# Shaping a minibinder for a biotin ligase

A tyrosine in a loop is the only aromatic residue at this site on biotin--[acetyl-CoA-carboxylase] ligase from the PVC group of bacteria. The binder is a 71-residue miniprotein. Nothing here was made or tested, so all structures and binding effects are predictions.

Target sequence: MEFRFHRKETTASTNADAREGRPGDVFVAEFQTAGRGRLDHEWHAARGENLTFSVVLDAADMSPAEVATFPLVVGLAVTRAVGALLGSSFQVAVKWPNDVLVGGRKICGILCERNGDAVIAGVGLNVNQTDFPSEIAARATSLRLIAGSPFDRDGVLNGIIAEIGDMHSRWLRGGFAALRGAFAAVDCLKGREVAVLATDGDAAPIKGLCGGVQEDGSLLVGETRVYAGEAHVSEIGLTP

Starting binder: MIEIKKEGDFLIFTADRKLNEEEIKEFYLSVLSILDSLAKAGRPTWNPNLFKMTYTPDGRPVIIAEIKGFK

Here is the predicted structure of the unmutated complex.
């Protein structure tokens, strides 16, 4: 698949730009004035140091149930690209449903949309940023912080886009079920005690030993399948 | 039965009773199907990353889905 890159210094959000695009379009910005994370979380990225982009991909033949798995497909692709850059001494993982971690710290956030027959993969990757707001500094990292030297952002972007294209092609052919084996190798929650918190704060969390992400993109926590929420490893004596 | 309510950029899907595990899966799949059907006209978007799941005080599951680009 051939990709077309559209670059801006500033935009409201690259996902919003991508809604007017077609499969193969990649929208890249240095800064987003209205950047969004999942569940009303804001994505914060320093101008010029990171990657903020959205790619439009075909999903005309994918059912709504398969489309719901697409954020995990993007997460897998990012882990492969980041793993190639950092080498085998660093554990790169996906935290269900949409975060990429290195050493337990967030390096990448993913926000996907279904738009007509297309899907949009919005990606924010911390590349060269070393100073994070104190509110997130303990939970965030970047490629530069991990490797000790800066990265060429265009090279990183090209590597991620290549992996997204490959995983997207495999997803079109066999759905998430065909990728689940590869995903299990990067599933940071599998085998851990996990709590999935309700987003409104009133409902009791779902807790248990995590069986990992299932073929339908749900997270198995104890014997319960969880389709939406924010998952955390349950640690004795720690509260974030 | 699923009760559907629109509030701003959100659709709120409420089950009519408490659901067991298999029924929660069926509820989730029904919500996905409804969202995709609603999205077909005019190329509106729906966002699978922005699902929230909670419960009413009497234990009925609720899915909240952000819809953007809906005309």
């Amino acid at each position: 698949m051939e990709f077309r890159f559209h670059r801006k210094e500033t935009t409201a959000s690259t996902n919003a730009d991508a809604r007017e695009g077609r499969p193969g379009d990649v929208f890249v910005a240095e800064f987003q004035t209205a950047g969004r994370g999942r569940l009303d979380h804001e994505w914060h990225a320093a101008r010029g140091e990171n990657l903020t982009f959205s790619v439009v991909l075909d999903a005309a033949d994918m059912s709504p149930a398969e489309v719901a798995t697409f954020p995990l497909v993007v997460g897998l692709a990012v882990t492969r690209a980041v793993g190639a850059l950092l080498g085998s001494s660093f554990q790169v993982a996906v935290k269900w449903p949409n975060d990429v971690l290195v050493g337990g710290r967030k390096i990448c956030g993913i926000l996907c949309e279904r738009n007509g027959d297309a899907v949009i993969a919005g990606v924010g990757l911390n590349v060269n940023q070393t100073d994070f707001p104190s509110e997130i500094a303990a939970r965030a990292t970047s490629l530069r912080l991990i490797a000790g030297s800066p990265f060429d952002r265009d090279g990183v972007l090209n590597g991620i886009i290549a992996e997204i294209g490959d995983m997207h092609s495999r997803w079109l052919r066999g759905g998430f079920a065909a990728l689940r084996g590869a995903f299990a190798a990067v599933d940071c929650l599998k085998g851990r005690e996990v709590a999935v918190l309700a987003t409104d704060g009133d409902a009791a969390p779902i807790k248990g030993l995590c069986g990992g992400v299932q073929e339908d993109g749900s997270l198995l926590v104890g014997e319960t399948r969880v389709y939406a929420g924010e998952a955390h490893v349950s640690e004795i004596g720690l509260t974030p | 039965m699923i009760e559907i309510k629109k509030e701003g950029d959100f659709l709120i899907f409420t089950a009519d009773r408490k659901l067991n595990e298999e029924e929660i899966k069926e509820f989730y799949l029904s919500v996905l199907s409804i969202l995709d059907s609603l999205a077909k006209a005019g190329r509106p978007t729906w966002n699978p990353n922005l699902f929230k799941m909670t419960y009413t005080p009497d234990g009925r599951p609720v899915i909240i889905a952000e819809i953007k680009g809906f005309k």

The starting design serves as the current lead until a mutant improves on it.

## E21->D and W46->Y

What happens when the binder takes E21->D and W46->Y? Predicted affinity hardly moves. Shortening helix residue 21 forfeits a hydrogen bond to target T224. In the loop, Y46 loses the tryptophan's packing against target P64 and V67 but keeps its packing and backbone hydrogen bond with R114, which may matter more.

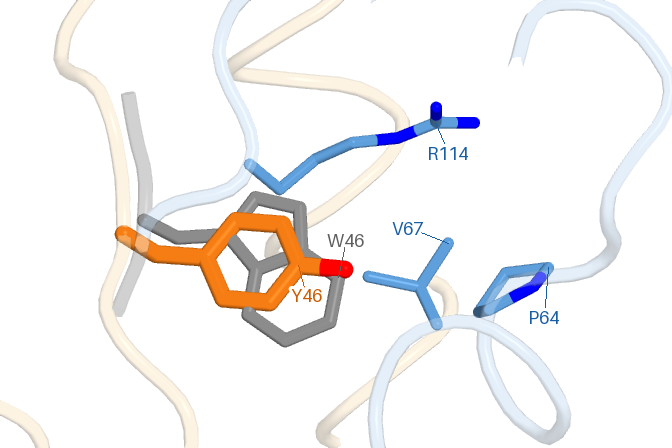
W46->Y beside target P64, V67 and R114, with the old side chain gray, the new one orange and target residues blue. Each close-up shows one of several predicted models, with close polar atoms joined by dashes; the text follows the consensus of the predictions, so the two can differ.

## Y28->H and E66->M

How do Y28->H and E66->M fare? The mutant is less likely to bind, by the model, and cannot be placed reliably. Helix residue Y28 rests against target Y227, while E66 has no steady partner. A smaller, more polar ring may suit Y227 poorly, though either mutation could be responsible.

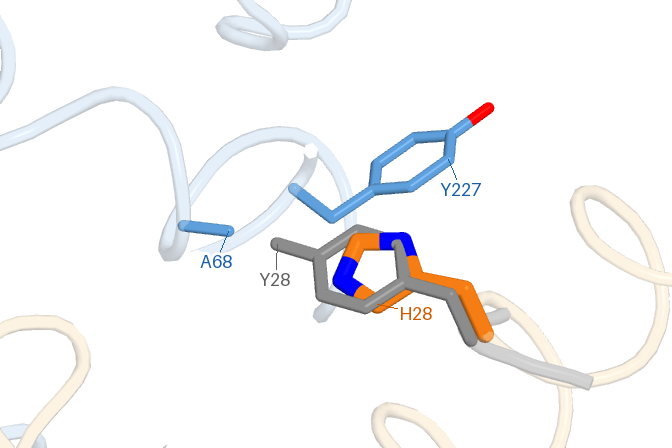
Y28->H with target A68 and Y227.

## D36->E and F51->W

What comes of enlarging two side chains with D36->E and F51->W? Predicted affinity decreases. E36 retains the salt bridge to target R114 and the packing on P64. On the binder's third strand, W51 presses against target A228, which F51 only grazes, and its backbone hydrogen-bonds to R38. These contacts do not explain the decline.

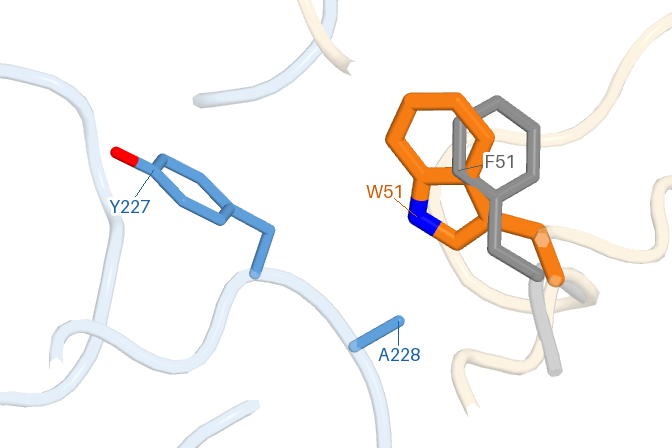
F51->W near target Y227 and A228.

## L32->N and F51->Y

And L32->N with F51->Y? The pair is predicted to destabilize the complex severely, leaving no dependable pose. Helix residue L32 lies against target P64 and A68, a nonpolar patch that probably offers little to asparagine's amide. The new hydroxyl at 51 may also contribute.

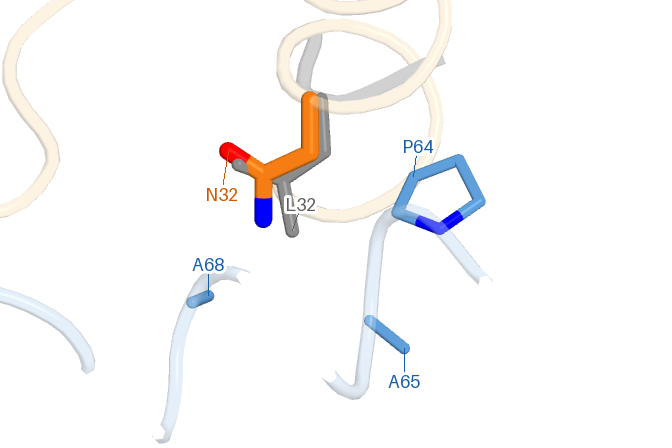
L32->N facing target P64, A65 and A68.

## N49->H and L50->D

What do N49->H and L50->D do in the binder's loop? They leave predicted binding about level. N49 packs against target P71 and L111 and hydrogen-bonds to the C112 backbone; H49 instead meets L72, P97 and the A68 backbone. D50 largely lets go of L111, while binder N47 gains C112. Gains and losses may cancel.

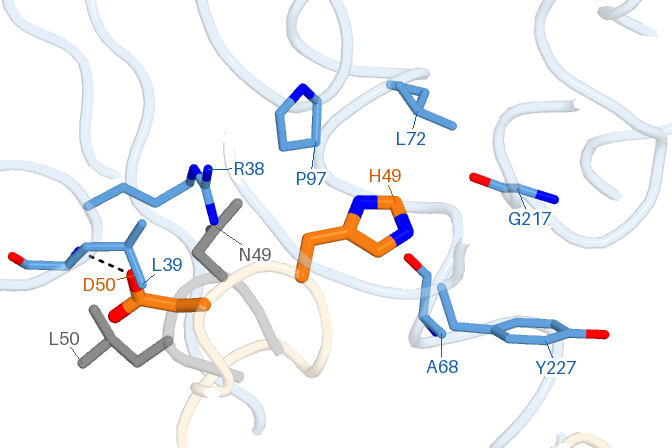
N49->H and L50->D among target R38, L39, A68, L72, P97 and Y227.

## L32->K and R43->H

Where do L32->K and R43->H take the design? They are expected to reduce affinity sharply, and the binding arrangement becomes uncertain. Loop residue R43 only brushes target R19 and N115, so the likelier cause is a charge replacing the leucine on P64 and A68.

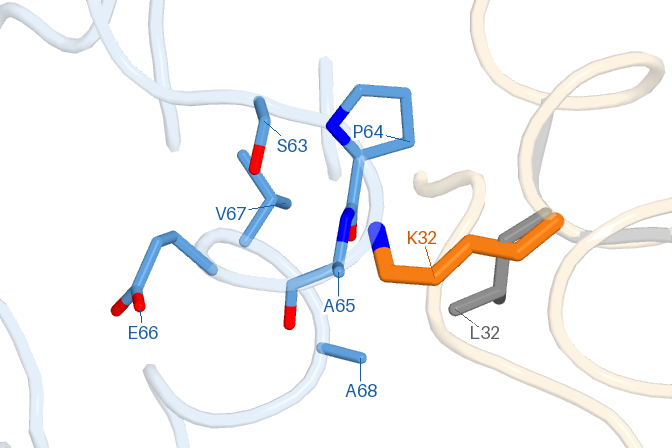
L32->K, with the mutant laid onto the earlier pose, beside target P64, A65, V67 and A68.

## Y28->F and K52->Y

What follows from Y28->F and K52->Y? The model finds binding less likely and settles on no trustworthy pose. One mutation removes the hydroxyl from the ring against target Y227; the other puts a bulky ring where lysine meets target T199. Their effects cannot be separated.

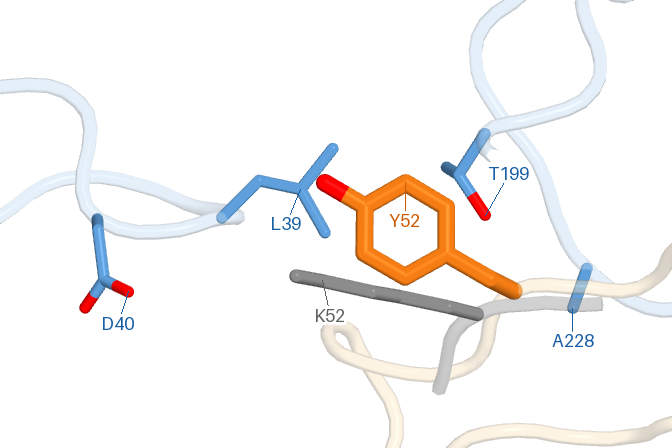
K52->Y near target L39, D40, T199 and A228.

## R43->K

Does R43->K alone make a difference? Predicted affinity stays much the same. The faint contacts with target R19 and N115 fade, while binder A39, K40 and T45 gain hydrogen bonds to target G116, A60 and E113, respectively. Arginine seems dispensable here, which adds to the suspicion of K32 in the previous mutant at this position.

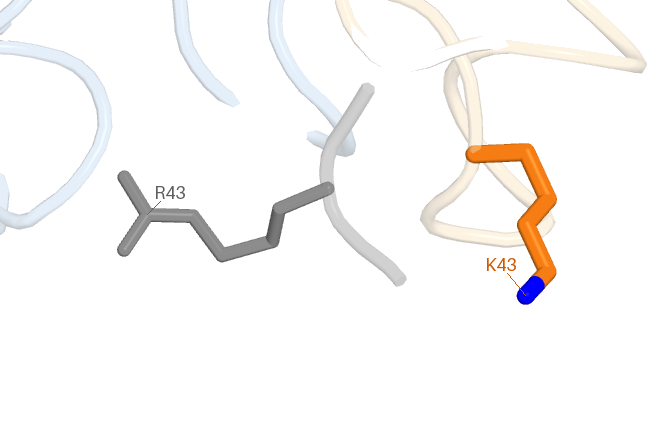
R43->K, with the old binder laid onto the new pose and no target residue close enough to draw.

## S33->D

What about S33->D in the first helix? By the model, binding is about as likely as before. Both side chains merely skim target P64, so the charge probably stays exposed to water.

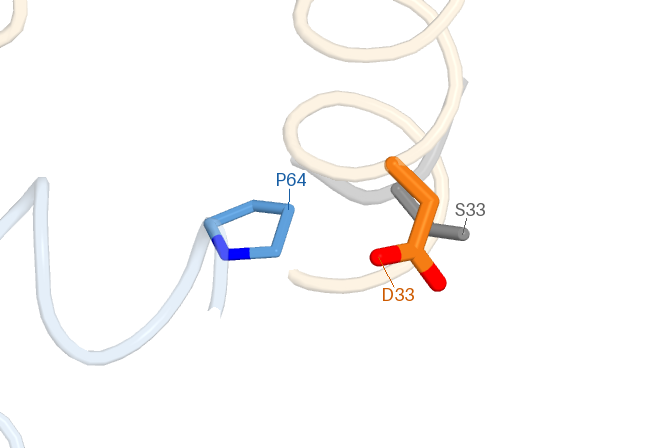
S33->D beside target P64.

## L32->Q and Y55->L

How does the complex respond to L32->Q and Y55->L? Predicted affinity falls steeply, with no convincing pose. Glutamine is near leucine in size but brings a polar tip to target P64 and A68. Strand residue Y55 scarcely reaches target A203, though replacing it could disturb the binder's fold.

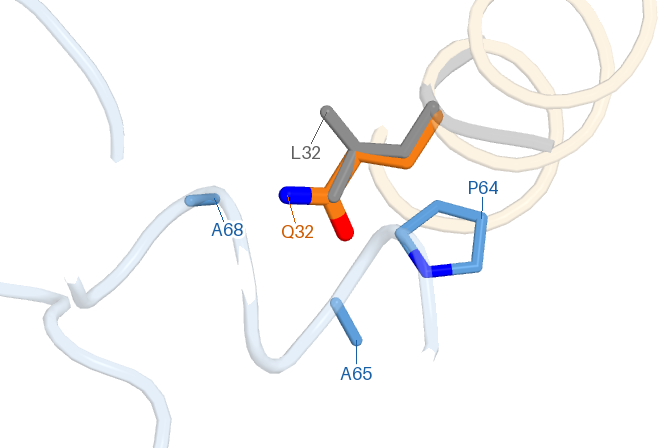
L32->Q, with the mutant laid onto the earlier pose, near target P64, A65 and A68.

## L32->V and W46->E

What if the binder carries L32->V and W46->E? These mutations are predicted to diminish binding, and placement is unreliable. Valine stays nonpolar but is shorter, while glutamate removes the ring lying against target P64, V67 and R114. Either could weaken the packing around P64.

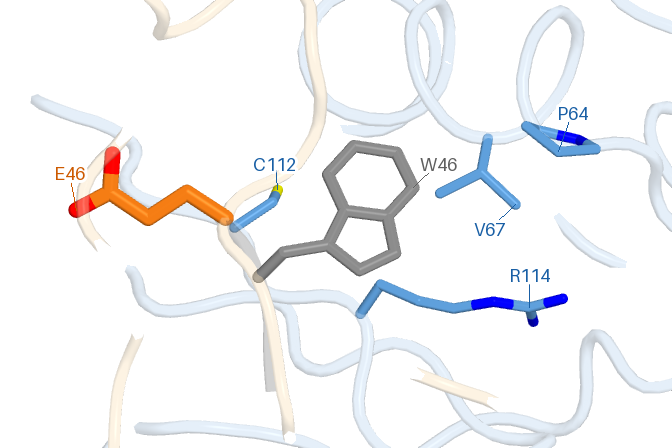
W46->E, with the mutant laid onto the earlier pose, among target P64, V67, C112 and R114.

## L32->Q and F51->M

What does L32->Q do alongside F51->M? This mutant is far less likely to bind, by the model, and lacks a credible pose. Every polar replacement of L32 accompanies a large predicted loss, whatever its partner mutation. That implicates the nonpolar contact with target P64 and A68, although position 32 is never changed alone.

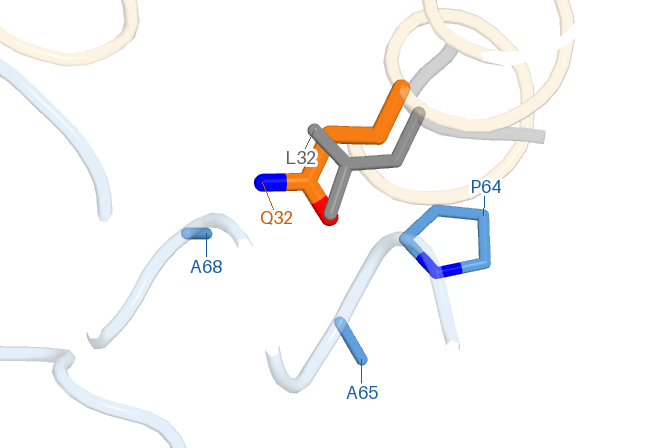
L32->Q next to target P64, A65 and A68.

## P44->L and N47->D

How do the loop mutations P44->L and N47->D turn out? They are expected to enhance affinity greatly, and this mutant becomes the current lead. L44 gives up proline's light contacts with target R114, N115 and G116, and residue 47 moves from target E113 to L111. Binder K40 gains a hydrogen bond to the target's A60 backbone, but binder E66 and K68 approach like charges, target D40 and R19.

These contacts hardly account for so large a gain. Removing proline may let the loop settle differently, but neither mutation is tried alone.

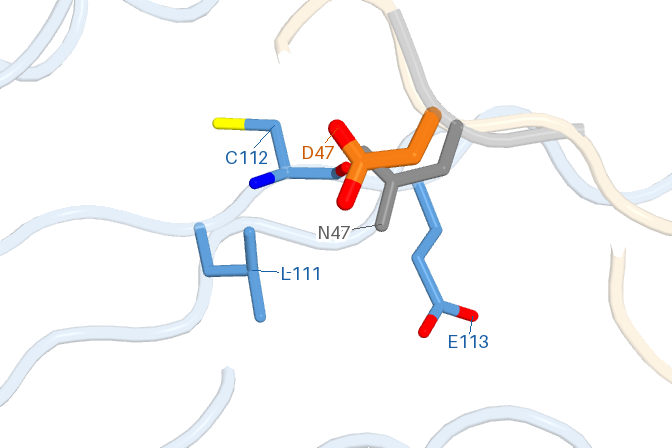
N47->D beside target L111, C112 and E113.

## T45->R and N49->Y

What do T45->R and N49->Y bring to the current lead? Predicted affinity decreases. T45 touches target N115, whereas R45 also reaches R19 and forms a salt bridge with E113. Y49 keeps target P71 and adds P97, but loses N49's packing and hydrogen bond with R38.

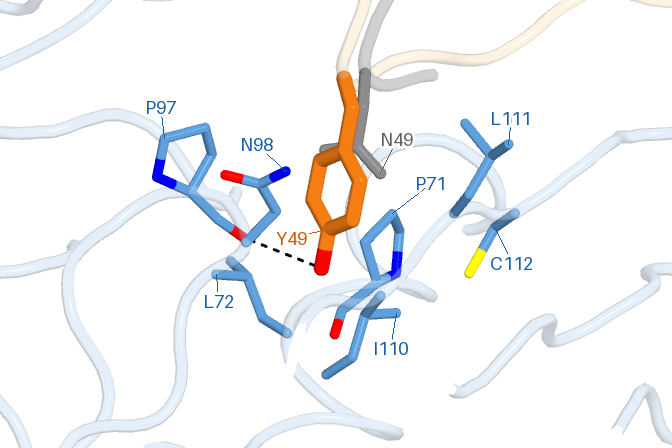
N49->Y among target P71, L72, P97, N98, L111 and C112.

## T45->R

What does T45->R do by itself? It is predicted to boost binding and is carried into the current lead. The longer side chain again spans target R19 and N115 and pairs with E113, apparently outweighing R19's nearby positive charge. The preceding loss therefore points to N49->Y, perhaps because tyrosine is too bulky there.

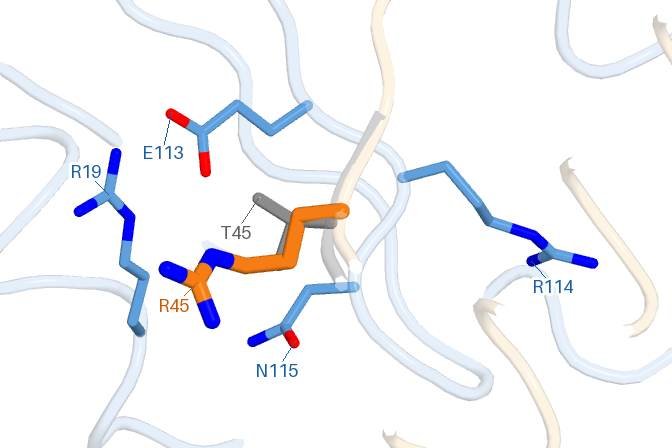
T45->R with target R19, E113, R114 and N115.

## R45->M and F51->L

What changes with R45->M and F51->L? Predicted affinity holds roughly steady. M45 still packs against target R19 and N115, shedding both the salt bridge and the like-charge pairing, while L51 only skims A228 and G229. Reach may matter more than charge at 45.

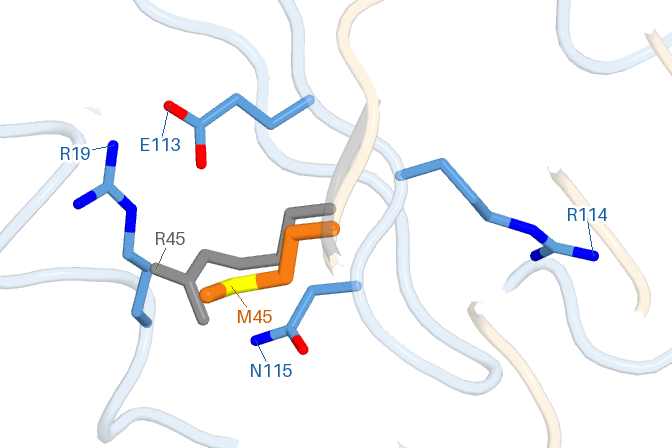
R45->M against target R19, E113, R114 and N115.

## F51->E and K68->E

How do two new acids, from F51->E and K68->E, affect the complex? They are predicted to stabilize it, and both enter the current lead. Binder loop residue 68 no longer sets a positive charge near target R19 and now packs against it. E51 has no steady target contact, while binder P48 gains target V67 and C112. Relief of repulsion is plausible, but neither mutation is isolated.

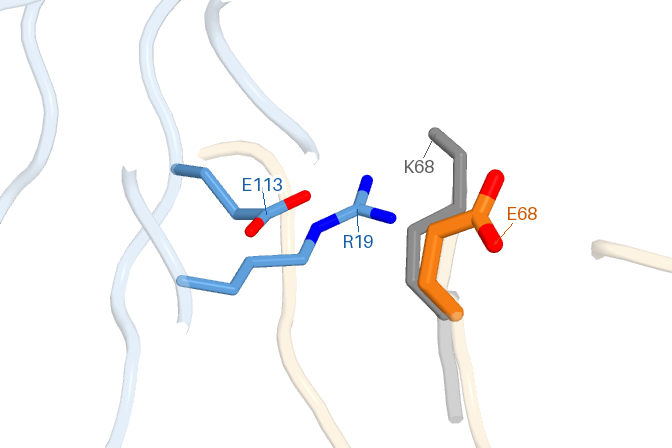
K68->E near target R19 and E113.

## R45->K

What is the effect of R45->K? Expected affinity is essentially unchanged, so arginine stays. Lysine packs against target R19, E113 and N115 without the salt bridge, again suggesting that a long side chain is what counts.

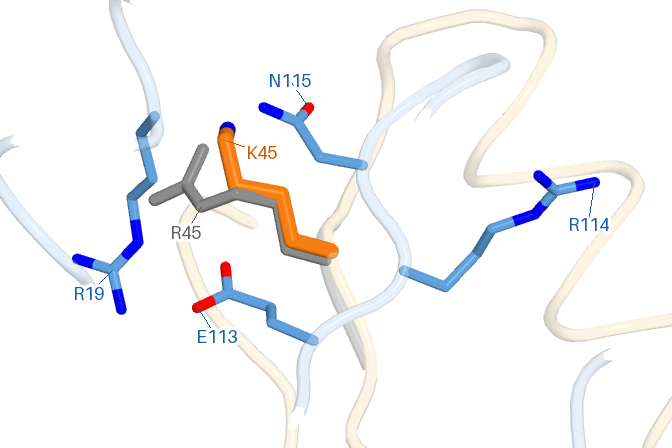
R45->K beside target R19, E113, R114 and N115.

## What the target wants

The best design combines P44->L, T45->R, N47->D, F51->E and K68->E. It is predicted to bind far better than the start, with a confidently modelled interface.

Final binder: MIEIKKEGDFLIFTADRKLNEEEIKEFYLSVLSILDSLAKAGRLRWDPNLEKMTYTPDGRPVIIAEIEGFK

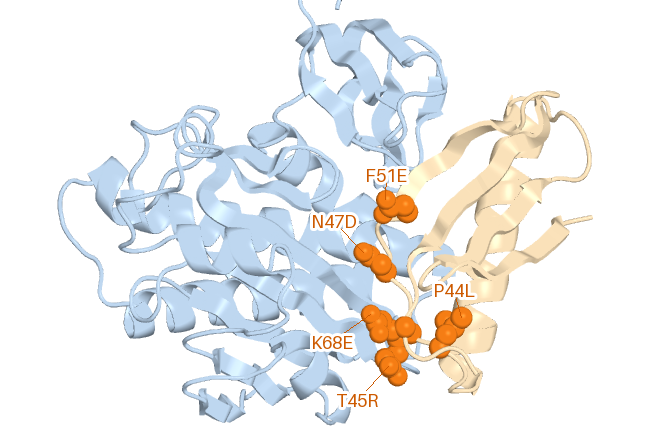
The final complex, with the target pale blue, the binder pale orange and side chains that differ from the start as orange spheres.

Along the binder's first helix, the predictions favor leucine at 32 against target P64, and keeping K25 and Y28 against target Y227. Binder D36 and K40 form salt bridges with target R114 and D117, and on the third strand, binder K52 engages target T199 and D200.

In the binder's loop, they favor L44 with D47, a long side chain at 45 across target R19 and N115, and an aromatic residue at 46 whose backbone pairs with target R114. Binder P48 and N49 cover the patch around target P71. Glutamate at binder position 68, introduced together with E51, is preferred to lysine beside target R19.

The predictions argue most strongly against polar or charged residues at 32, and also against tyrosine at 49. Replacing Y28 or K52, or removing the ring at 46, calls for caution, though that evidence comes only from paired mutations.